Q: What surface of the target does this nanobody cover?

A: The target is a BMC circularly permuted domain-containing protein. The nanobody covers a largely helical patch mixing hydrophobic and charged side chains, along with neighbouring strand and loop residues. All structures and binding effects here are computed, not measured.

Q: The target sequence is: MEEDTPRRVIEESVPGKQVTLAHVIASPIPEVYESLGIEANGAIGILTISPVEAAIIAADVAGKSAGVEVDFLDRFTGSVLISGDVQSVEVALKAVVTILKEKLNYDIVPVSKT

The starting nanobody is: QVQLQESGGGLVQPGGSLRLSCAASGFTLSDYIMSWVRQAPGEGREWVSDISSFSGIPFYADSVKGRFTIARDNVKNTLYLLMDSLKSDDTAVYYCARINYELDSNGGLLYDHWGQGTQVTVSS

Here is the predicted structure of the unmutated complex.
């Protein structure tokens, strides 16, 4: 018996509003800053947003929510990098995730930290 | 009533400069993320630059980074695109657009208002 594969049920090509990564690197080693091409500025926050064009929304919210610097936005990958003291980075990432979920109906992940 | 009107396009030689303006009415520019988007003949839309709401943080496509500058004048409620070192590949109709934090039917950002566009032509 041939079974139909349910590939379309699990395809990631289905459009949706989501945050796929929200992570804090609390104490990055100096080589991390050099490889990212940013100045050392405390902790690093990383966000990945889908659809990728919507990364500007996350950058806009983060920049307004706490005293962090928005170091990088890549609309091809949907990535945003922020930096600042660890508490400010955590606050900014939580604000982004909260606003996207509650105001804009994004699916989200909790903020993780290392 | 929301309106966006671009101006400042024209014919320019390679290496030249232009300043595009986008006069906004019916809303406050600084409340919204604003974009410049261009369309070359026979091609799809190409994102050029964003400016964030309130703080005015600029972002650029790699193809224009270092050559173009987005700016906002909140007193005149006008968005600008300062274009330097223009190349033939920059030939396009340039639109300003307002982002509304929603997805279009293809899962991309929804631009809820567009200007009429201004033609930029770079040729020797």
């Amino acid at each position: 018996m041939e079974e139909d594969t349910p590939r379309r049920v699990i395809e990631e090509s289905v459009p949706g509003k989501q945050v796929t990564l929200a992570h804090v690197i609390a104490s990055p080693i100096p080589e991390v800053y050099e490889s990212l091409g940013i100045e050392a500025n405390g902790a690093i926050g990383i966000l990945t947003i889908s659809p990728v064009e919507a990364a500007i929304i996350a950058a806009d919210v983060a920049g307004k929510s706490a005293g962090v610097e928005v170091d990088f936005l890549d609309r091809f990958t949907g990535s945003v990098l922020i930096s600042g003291d660890v508490q400010s980075v955590e606050v900014a990432l939580k604000a982004v995730v909260t606003i996207l979920k509650e105001k804009l109906n994004y699916d989200i992940v909790p903020v993780s930290k290392t | 009533q929301v309106q966006l009107q671009e101006s400042g396009g024209g014919l320019v030689q390679p290496g030249g400069s232009l300043r595009l303006s986008c006069a906004a009415s019916g809303f406050t520019l600084s409340d919204y993320i604003m974009s410049w988007v261009r369309q070359a003949p026979g091609e799809g839309r190409e994102w050029v630059s964003d400016i964030s709401s309130f703080s005015g943080i600029p972002f650029y496509a790699d193809s224009v980074k270092g050559r173009f500058t987005i700016a906002r004048d909140n007193v005149k409620n006008t968005l600008y695109l300062l274009m330097d070192s223009l190349k033939s590949d920059d030939t396009a109709v340039y639109y300003c657009a307002r982002i509304n934090y929603e997805l279009d039917s293809n899962g991309g950002l929804l631009y809820d208002h567009w200007g009429q566009g201004t033609q930029v032509t770079v040729s020797s």

How are the mutants described?

A: Numbering is sequential along each chain, without an antibody scheme. Edits are always in the binder, and each mutant is compared with the parent sequence, the best design so far.

Q: Does p.Ser52His/p.Ser53His/p.Leu103Trp enhance affinity? In CDR2, Ser52 grazes target Asp60 and Ser53 hydrogen-bonds to target Asp60 and Lys64; in CDR3, Leu103 rests against target Lys17 and Pro51.

A: No, predicted affinity is greatly diminished. No reliable pose emerges, so the new contacts are unknown, but three larger rings may crowd the interface.

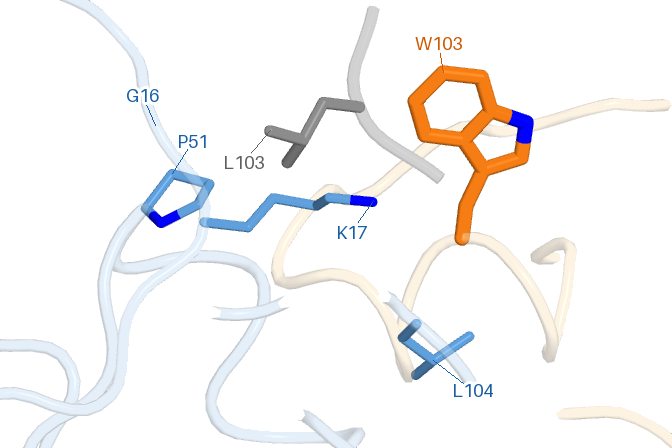
Position 103 (p.Leu103Trp) is shown with the old side chain gray, the new one orange, and target residues including Lys17 and Pro51 blue. Throughout, dashed lines are the polar contacts of just the one model drawn; a bond that most other predictions lack is treated as absent in the text.

Q: What is expected of p.Ile33Val/p.Ser52Asn/p.Tyr101His? Ile33 in CDR1 touches target Ile56 and Asp60, while Tyr101 in CDR3 meets target Ile57 and Leu104 and hydrogen-bonds to Asp60.

A: Binding is likely much impaired, with no dependable placement. Smaller side chains at 33 and 101 may cover the target's isoleucines less well.

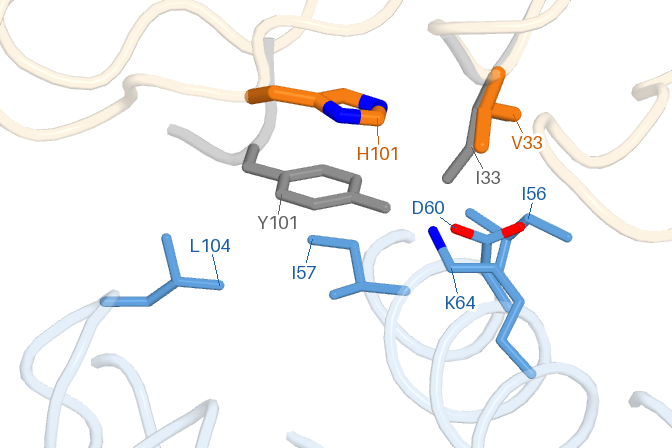
Edits p.Tyr101His/p.Ile33Val appear with target Ile56, Ile57 and Asp60.

Q: How does p.Ser52Asn/p.Ile99Tyr/p.Leu103Trp alter recognition? The binder's Ile99, in CDR3, only brushes target Ile56.

A: Predicted recognition worsens sharply, and the binding mode is uncertain. All three edits add bulk, perhaps more than fits.

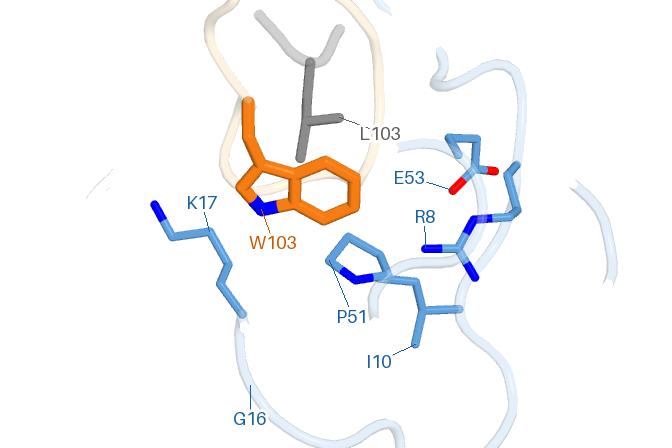
Edit p.Leu103Trp appears with target Lys17, Pro51 and Glu53.

Q: Does p.Ser53Phe/p.Ile99Leu/p.Gly108Asn/p.Leu109Thr gain or lose affinity? In CDR3, Gly108 has no lasting contact, while Leu109 lies against target Glu53, Ile56 and Ile57.

A: It loses much of its predicted affinity and has no convincing pose. Removing the Ser53 hydroxyl or Leu109's hydrophobic cover could each contribute.

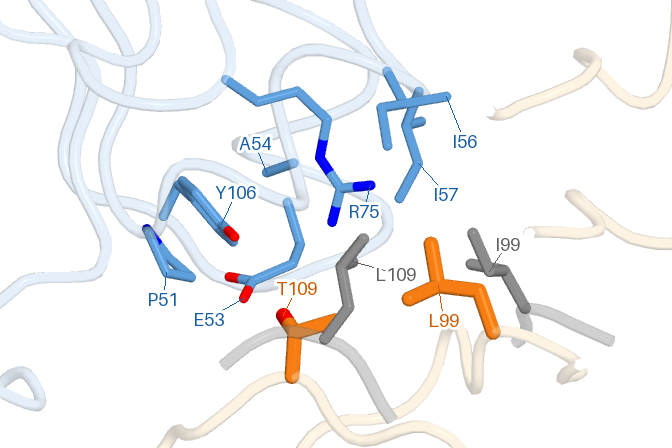
Target Glu53, Ile56 and Ile57 are drawn with p.Leu109Thr/p.Ile99Leu.

Q: Does p.Ser52Thr/p.Ser53Asp/p.Ile99Met/p.Tyr101Phe make a better binder? Both Ser53 and Tyr101 hydrogen-bond to target Asp60.

A: No, a far worse one is predicted, without a settled pose. Two bonding hydroxyls disappear, and the new aspartate may repel target Asp60.

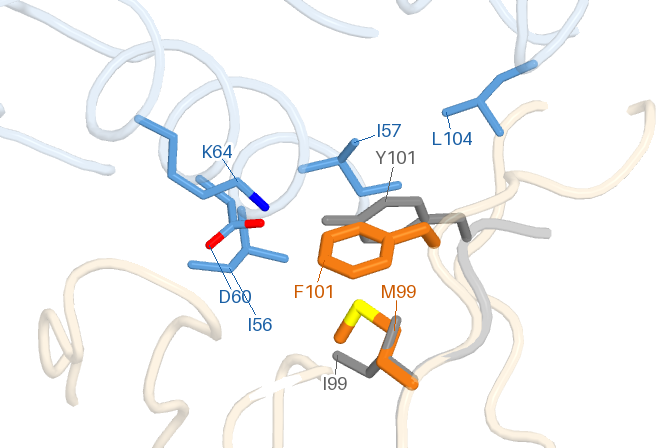
Edits p.Tyr101Phe/p.Ile99Met appear with target Ile56, Ile57 and Asp60.

Q: Does p.Phe54Lys/p.Ile99Leu/p.Glu102Gly enhance affinity? Neither Phe54 in CDR2 nor Glu102 in CDR3 has a steady contact, and Ile99 skims target Ile56.

A: Yes, predicted affinity is greatly enhanced, and this becomes the parent sequence. The new contacts are light: Lys54 with target Lys64, Leu99 with target Ile56 and Ile57, and Gly102 with target Lys103 and Leu104. Binder Leu103 trades target Pro51 for Leu104, and Leu109 leaves target Ile57. These contacts hardly explain the gain. Glycine may let CDR3 settle differently, or the more positive charge may suit the target's acidic residues, but no edit is isolated.

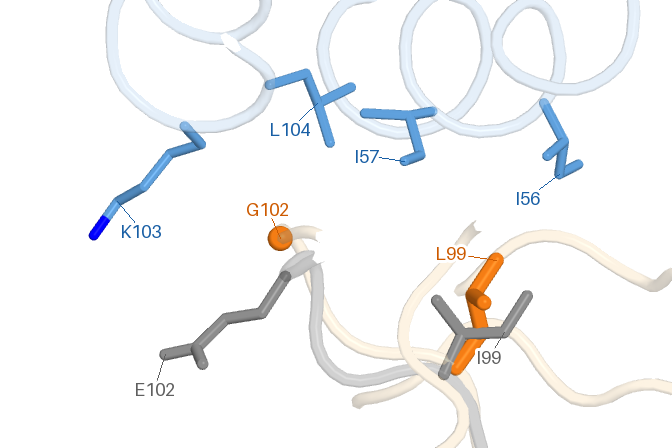
Edits p.Glu102Gly/p.Ile99Leu appear with target Ile56, Ile57, Lys103 and Leu104.

Q: What is expected of p.Ile33Trp/p.Lys54Phe/p.Tyr101Leu/p.Leu103Arg? Tyr101 now touches target Ile57, Val61, Ile99 and Lys103, and hydrogen-bonds to target Asp60 and Lys64.

A: Binding is likely severely impaired, and no pose is trustworthy. Leucine cannot make tyrosine's side-chain hydrogen bonds, and tryptophan may overfill position 33.

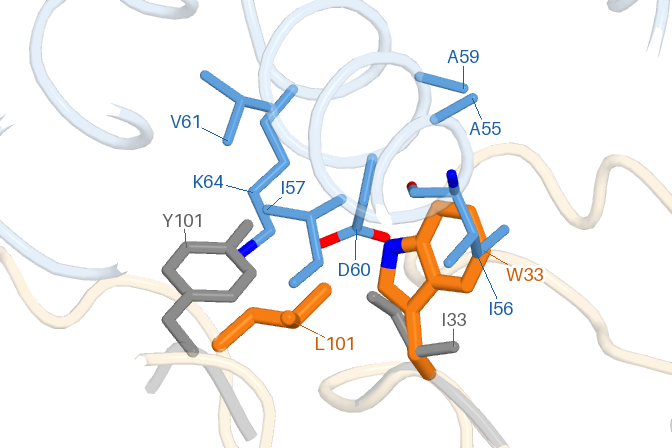
Target Ile57, Asp60 and Lys64 are drawn with p.Tyr101Leu/p.Ile33Trp.

Q: How does p.Ser55Tyr/p.Tyr101Gly/p.Leu103Ser alter recognition? Ser55 in CDR2 grazes target Gly63, and Leu103 sits against target Lys17 and Leu104.

A: Modelled recognition worsens greatly, leaving the complex undefined. Stripping two large CDR3 side chains probably costs much of the packing.

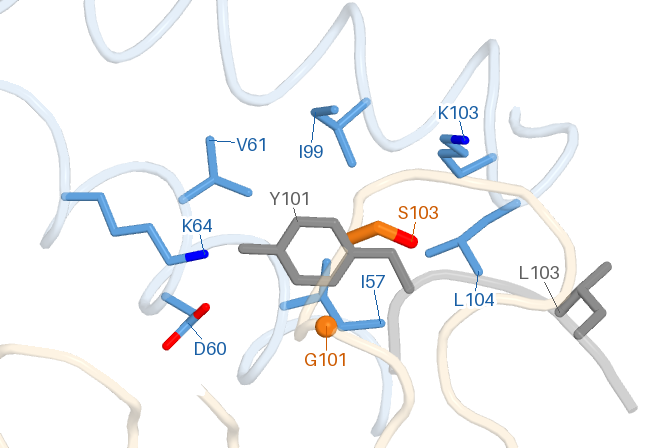
Edits p.Tyr101Gly/p.Leu103Ser appear with target Ile57, Asp60 and Leu104.

Q: Does p.Ile33Trp/p.Ser52Thr/p.Leu103Pro gain or lose affinity? Ile33 contacts target Ile56, Ile57 and Asp60, and Ser52 also leans on that aspartate.

A: It is predicted to lose heavily, with no clear placement. Tryptophan may collide with the target helix, and proline may distort CDR3.

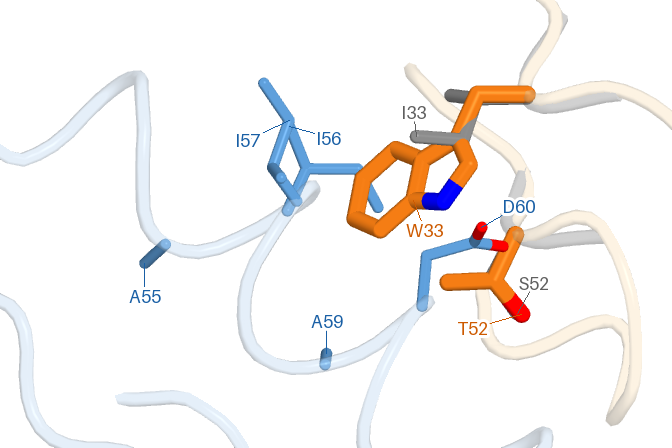
Target Ile56, Ile57 and Asp60 are drawn with p.Ile33Trp/p.Ser52Thr.

Q: Does p.Ser52Ala/p.Ser53Arg/p.Tyr101Asn/p.Leu103Lys make a better binder? The first three positions all contact target Asp60.

A: No, the prediction is far worse, with no reliable pose. Added positive charge apparently cannot replace the close fit around that aspartate.

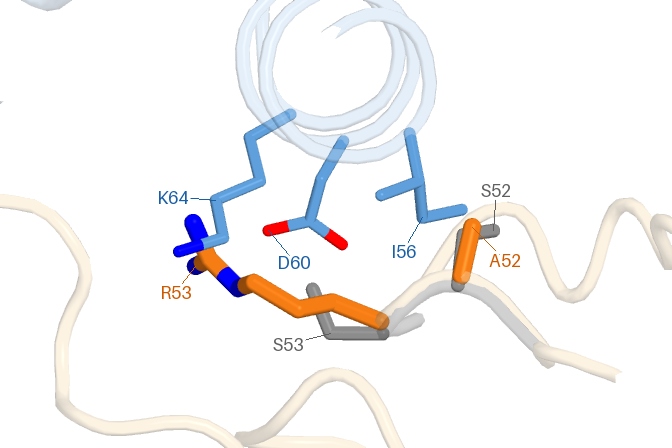
Edits p.Ser53Arg/p.Ser52Ala appear with target Ile56, Asp60 and Lys64.

Q: Does p.Ser55Trp/p.Gly102Ala/p.Leu109Glu enhance affinity? Ser55 and Gly102 make only glancing contacts, while Leu109 rests on target Glu53.

A: No, computed affinity is much diminished, and the pose is unresolved. The new glutamate may repel target Glu53, though the other edits could matter too.

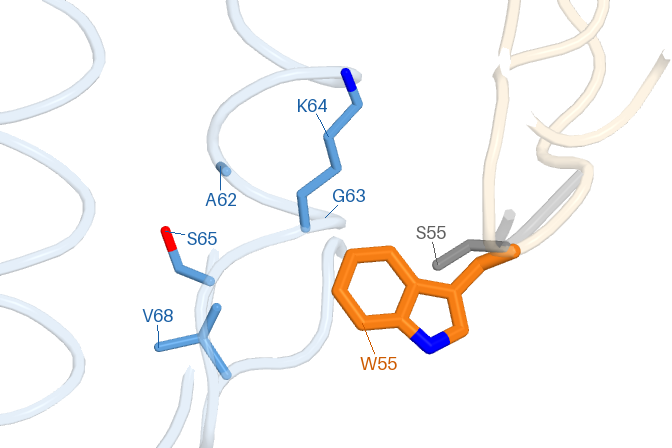
Edit p.Ser55Trp appears with target Gly63 and Lys64.

Q: What is expected of p.Ser55Met/p.Leu99Asn/p.Tyr101Asp/p.Gly107Glu? Leu99 and Tyr101 face target Ile57, and Gly107 in CDR3 makes a backbone hydrogen bond to target Lys17.

A: Binding is likely badly impaired, without a credible pose. Polar replacements probably suit the isoleucine poorly, and Asp101 may repel target Asp60.

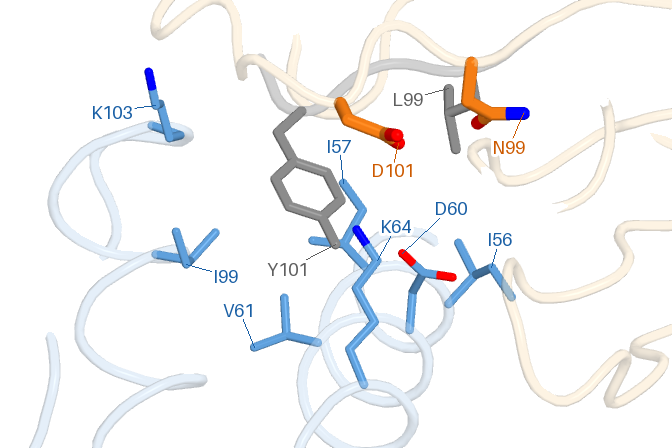
Target Ile56, Ile57 and Asp60 are drawn with p.Tyr101Asp/p.Leu99Asn.

Q: How does p.Phe59Val/p.Leu103Gln/p.Gly107Glu alter recognition? Phe59 in CDR2 covers target Ile56 and Leu73, and the other two contact target Lys17.

A: Predicted recognition worsens greatly, and new contacts cannot be assigned. Valine may be too short to span the hydrophobic pair, while losing glycine may strain the loop.

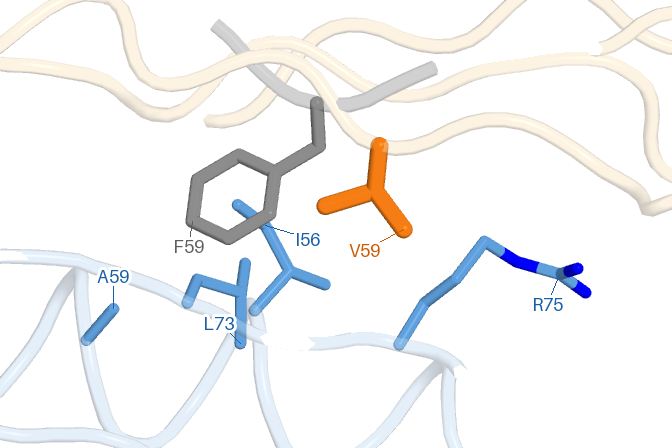
Edit p.Phe59Val appears with target Ile56, Ala59 and Leu73.

Q: Does p.Ile33Val/p.Tyr101Asn/p.Leu103Lys/p.Leu109Arg gain or lose affinity? Between them, the old residues cover target residues including Glu53, Ile56, Ile57 and Leu104.

A: A large loss is predicted, with no firm placement. Shrinking or charging four packing side chains probably removes too much hydrophobic contact.

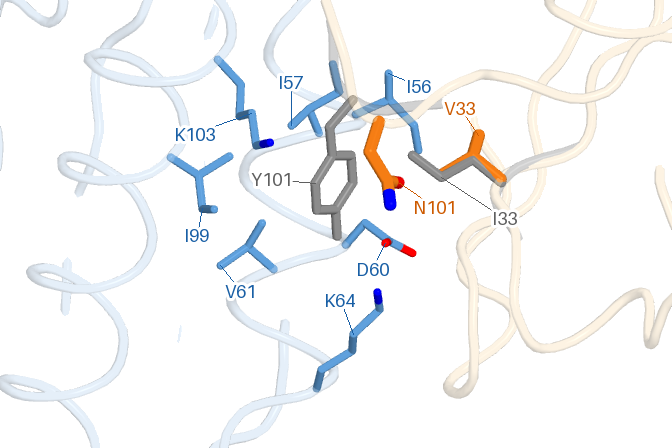
Target Ile56, Ile57 and Asp60 are drawn with p.Tyr101Asn/p.Ile33Val.

Q: Does p.Leu29Ile/p.Ser55Tyr/p.Leu103Ser make a better binder? Leu29 in CDR1 has no stable contact, Ser55 brushes target Gly63, and Leu103 meets target Lys17 and Leu104.

A: No, a far worse one is predicted, although it still has a pose. Tyr55 settles on target Gly63 and Ile29 makes no steady contact, but Ser103 only grazes target Lys17, and Tyr101 loses target Lys103. Weaker CDR3 packing is a plausible cause.

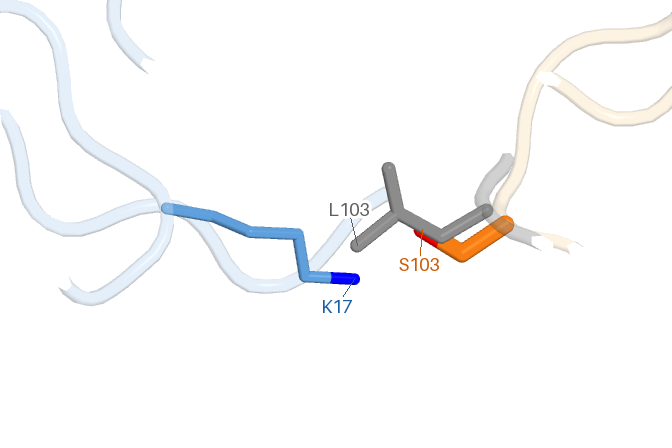
Edit p.Leu103Ser appears with target Lys17.

Q: Does p.Ser52Thr/p.Leu99Ile/p.Leu103Val/p.Gly108Arg enhance affinity? Ser52 contacts target Asp60, Leu99 skims target Ile56 and Ile57, Leu103 meets target Lys17 and Leu104, and Gly108 has no steady partner.

A: Yes, predicted affinity is enhanced, and this becomes the parent sequence. The pose shifts. Thr52 stays on target Asp60, Ile99 brushes target Ile56, Val103 meets target Lys17 and Pro51, and Arg108 lies against target Glu53. Leu109 gains a backbone hydrogen bond to that glutamate and packing against target Ile56 and Ile57. Tyr101 gives up target Val61, Ile99 and the Lys64 bond. Arginine's complementary charge and the closer seating of Leu109 may outweigh those losses, but the four edits cannot be separated.

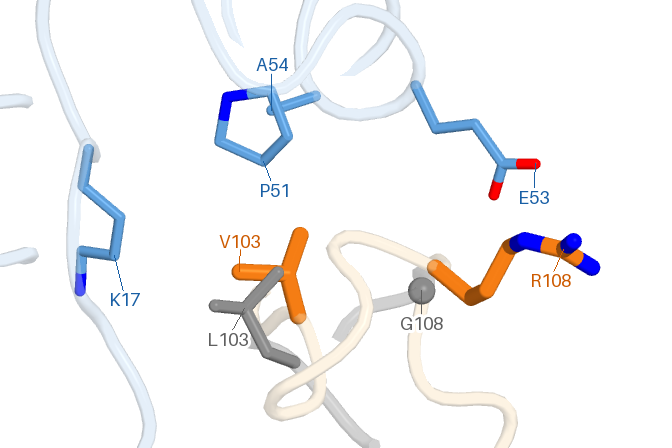
Edits p.Leu103Val/p.Gly108Arg appear with target Lys17, Pro51 and Glu53.

Q: What is expected of p.Ile33Phe/p.Ser53Gly/p.Tyr101Phe? All three old residues contact target Asp60, with Ser53 and Tyr101 hydrogen-bonding to it.

A: Binding is likely greatly impaired, with no dependable pose. Losing both hydroxyls may leave the aspartate short of partners, and Phe33 may crowd it.

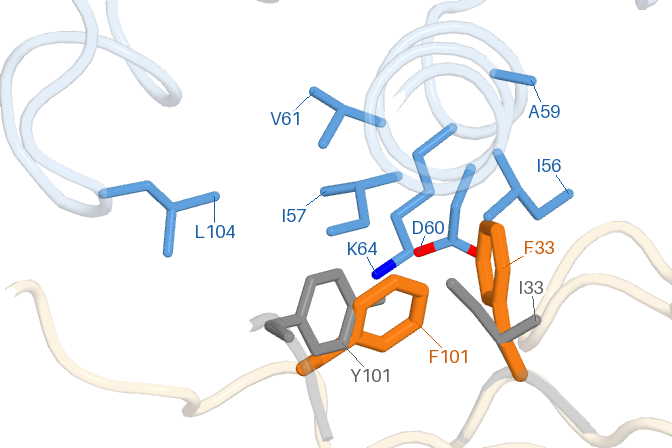
Target Ile56, Ile57 and Asp60 are drawn with p.Tyr101Phe/p.Ile33Phe.

Q: Which design ranks highest overall?

A: The one carrying p.Ser52Thr/p.Phe54Lys/p.Glu102Gly/p.Leu103Val/p.Gly108Arg, with position 99 back at isoleucine. It is predicted to bind far better than the start, with moderate confidence in its interface.

Its sequence is: QVQLQESGGGLVQPGGSLRLSCAASGFTLSDYIMSWVRQAPGEGREWVSDITSKSGIPFYADSVKGRFTIARDNVKNTLYLLMDSLKSDDTAVYYCARINYGVDSNGRLLYDHWGQGTQVTVSS

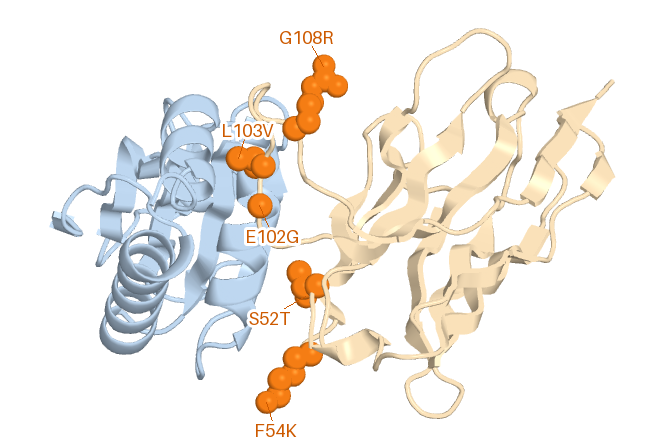
The whole complex shows the target in pale blue, the binder in pale orange, and side chains differing from the start as orange spheres.

Q: What does this target want from a binder?

A: The predictions favor surrounding target Asp60 with hydrogen bonds from Ser53 and Tyr101, with a small residue such as threonine at 52. Binder Ile33, Phe59 and Leu109 supply hydrophobic cover around target Ile56, and binder Ile57 covers target Val70. Target Arg75 is held by framework Trp47 and a salt bridge from binder Asp50.

They also favor valine or leucine at binder position 103 and, as parts of combined edits, Lys54, Gly102 and an Arg108 beside target Glu53.

Every mutant carries several edits, so individual warnings are inferences. Still, the predictions argue against replacing Ser53 or Tyr101, shrinking Phe59, putting aromatics at 33, putting bulky or polar residues at 103, and making 109 polar or charged.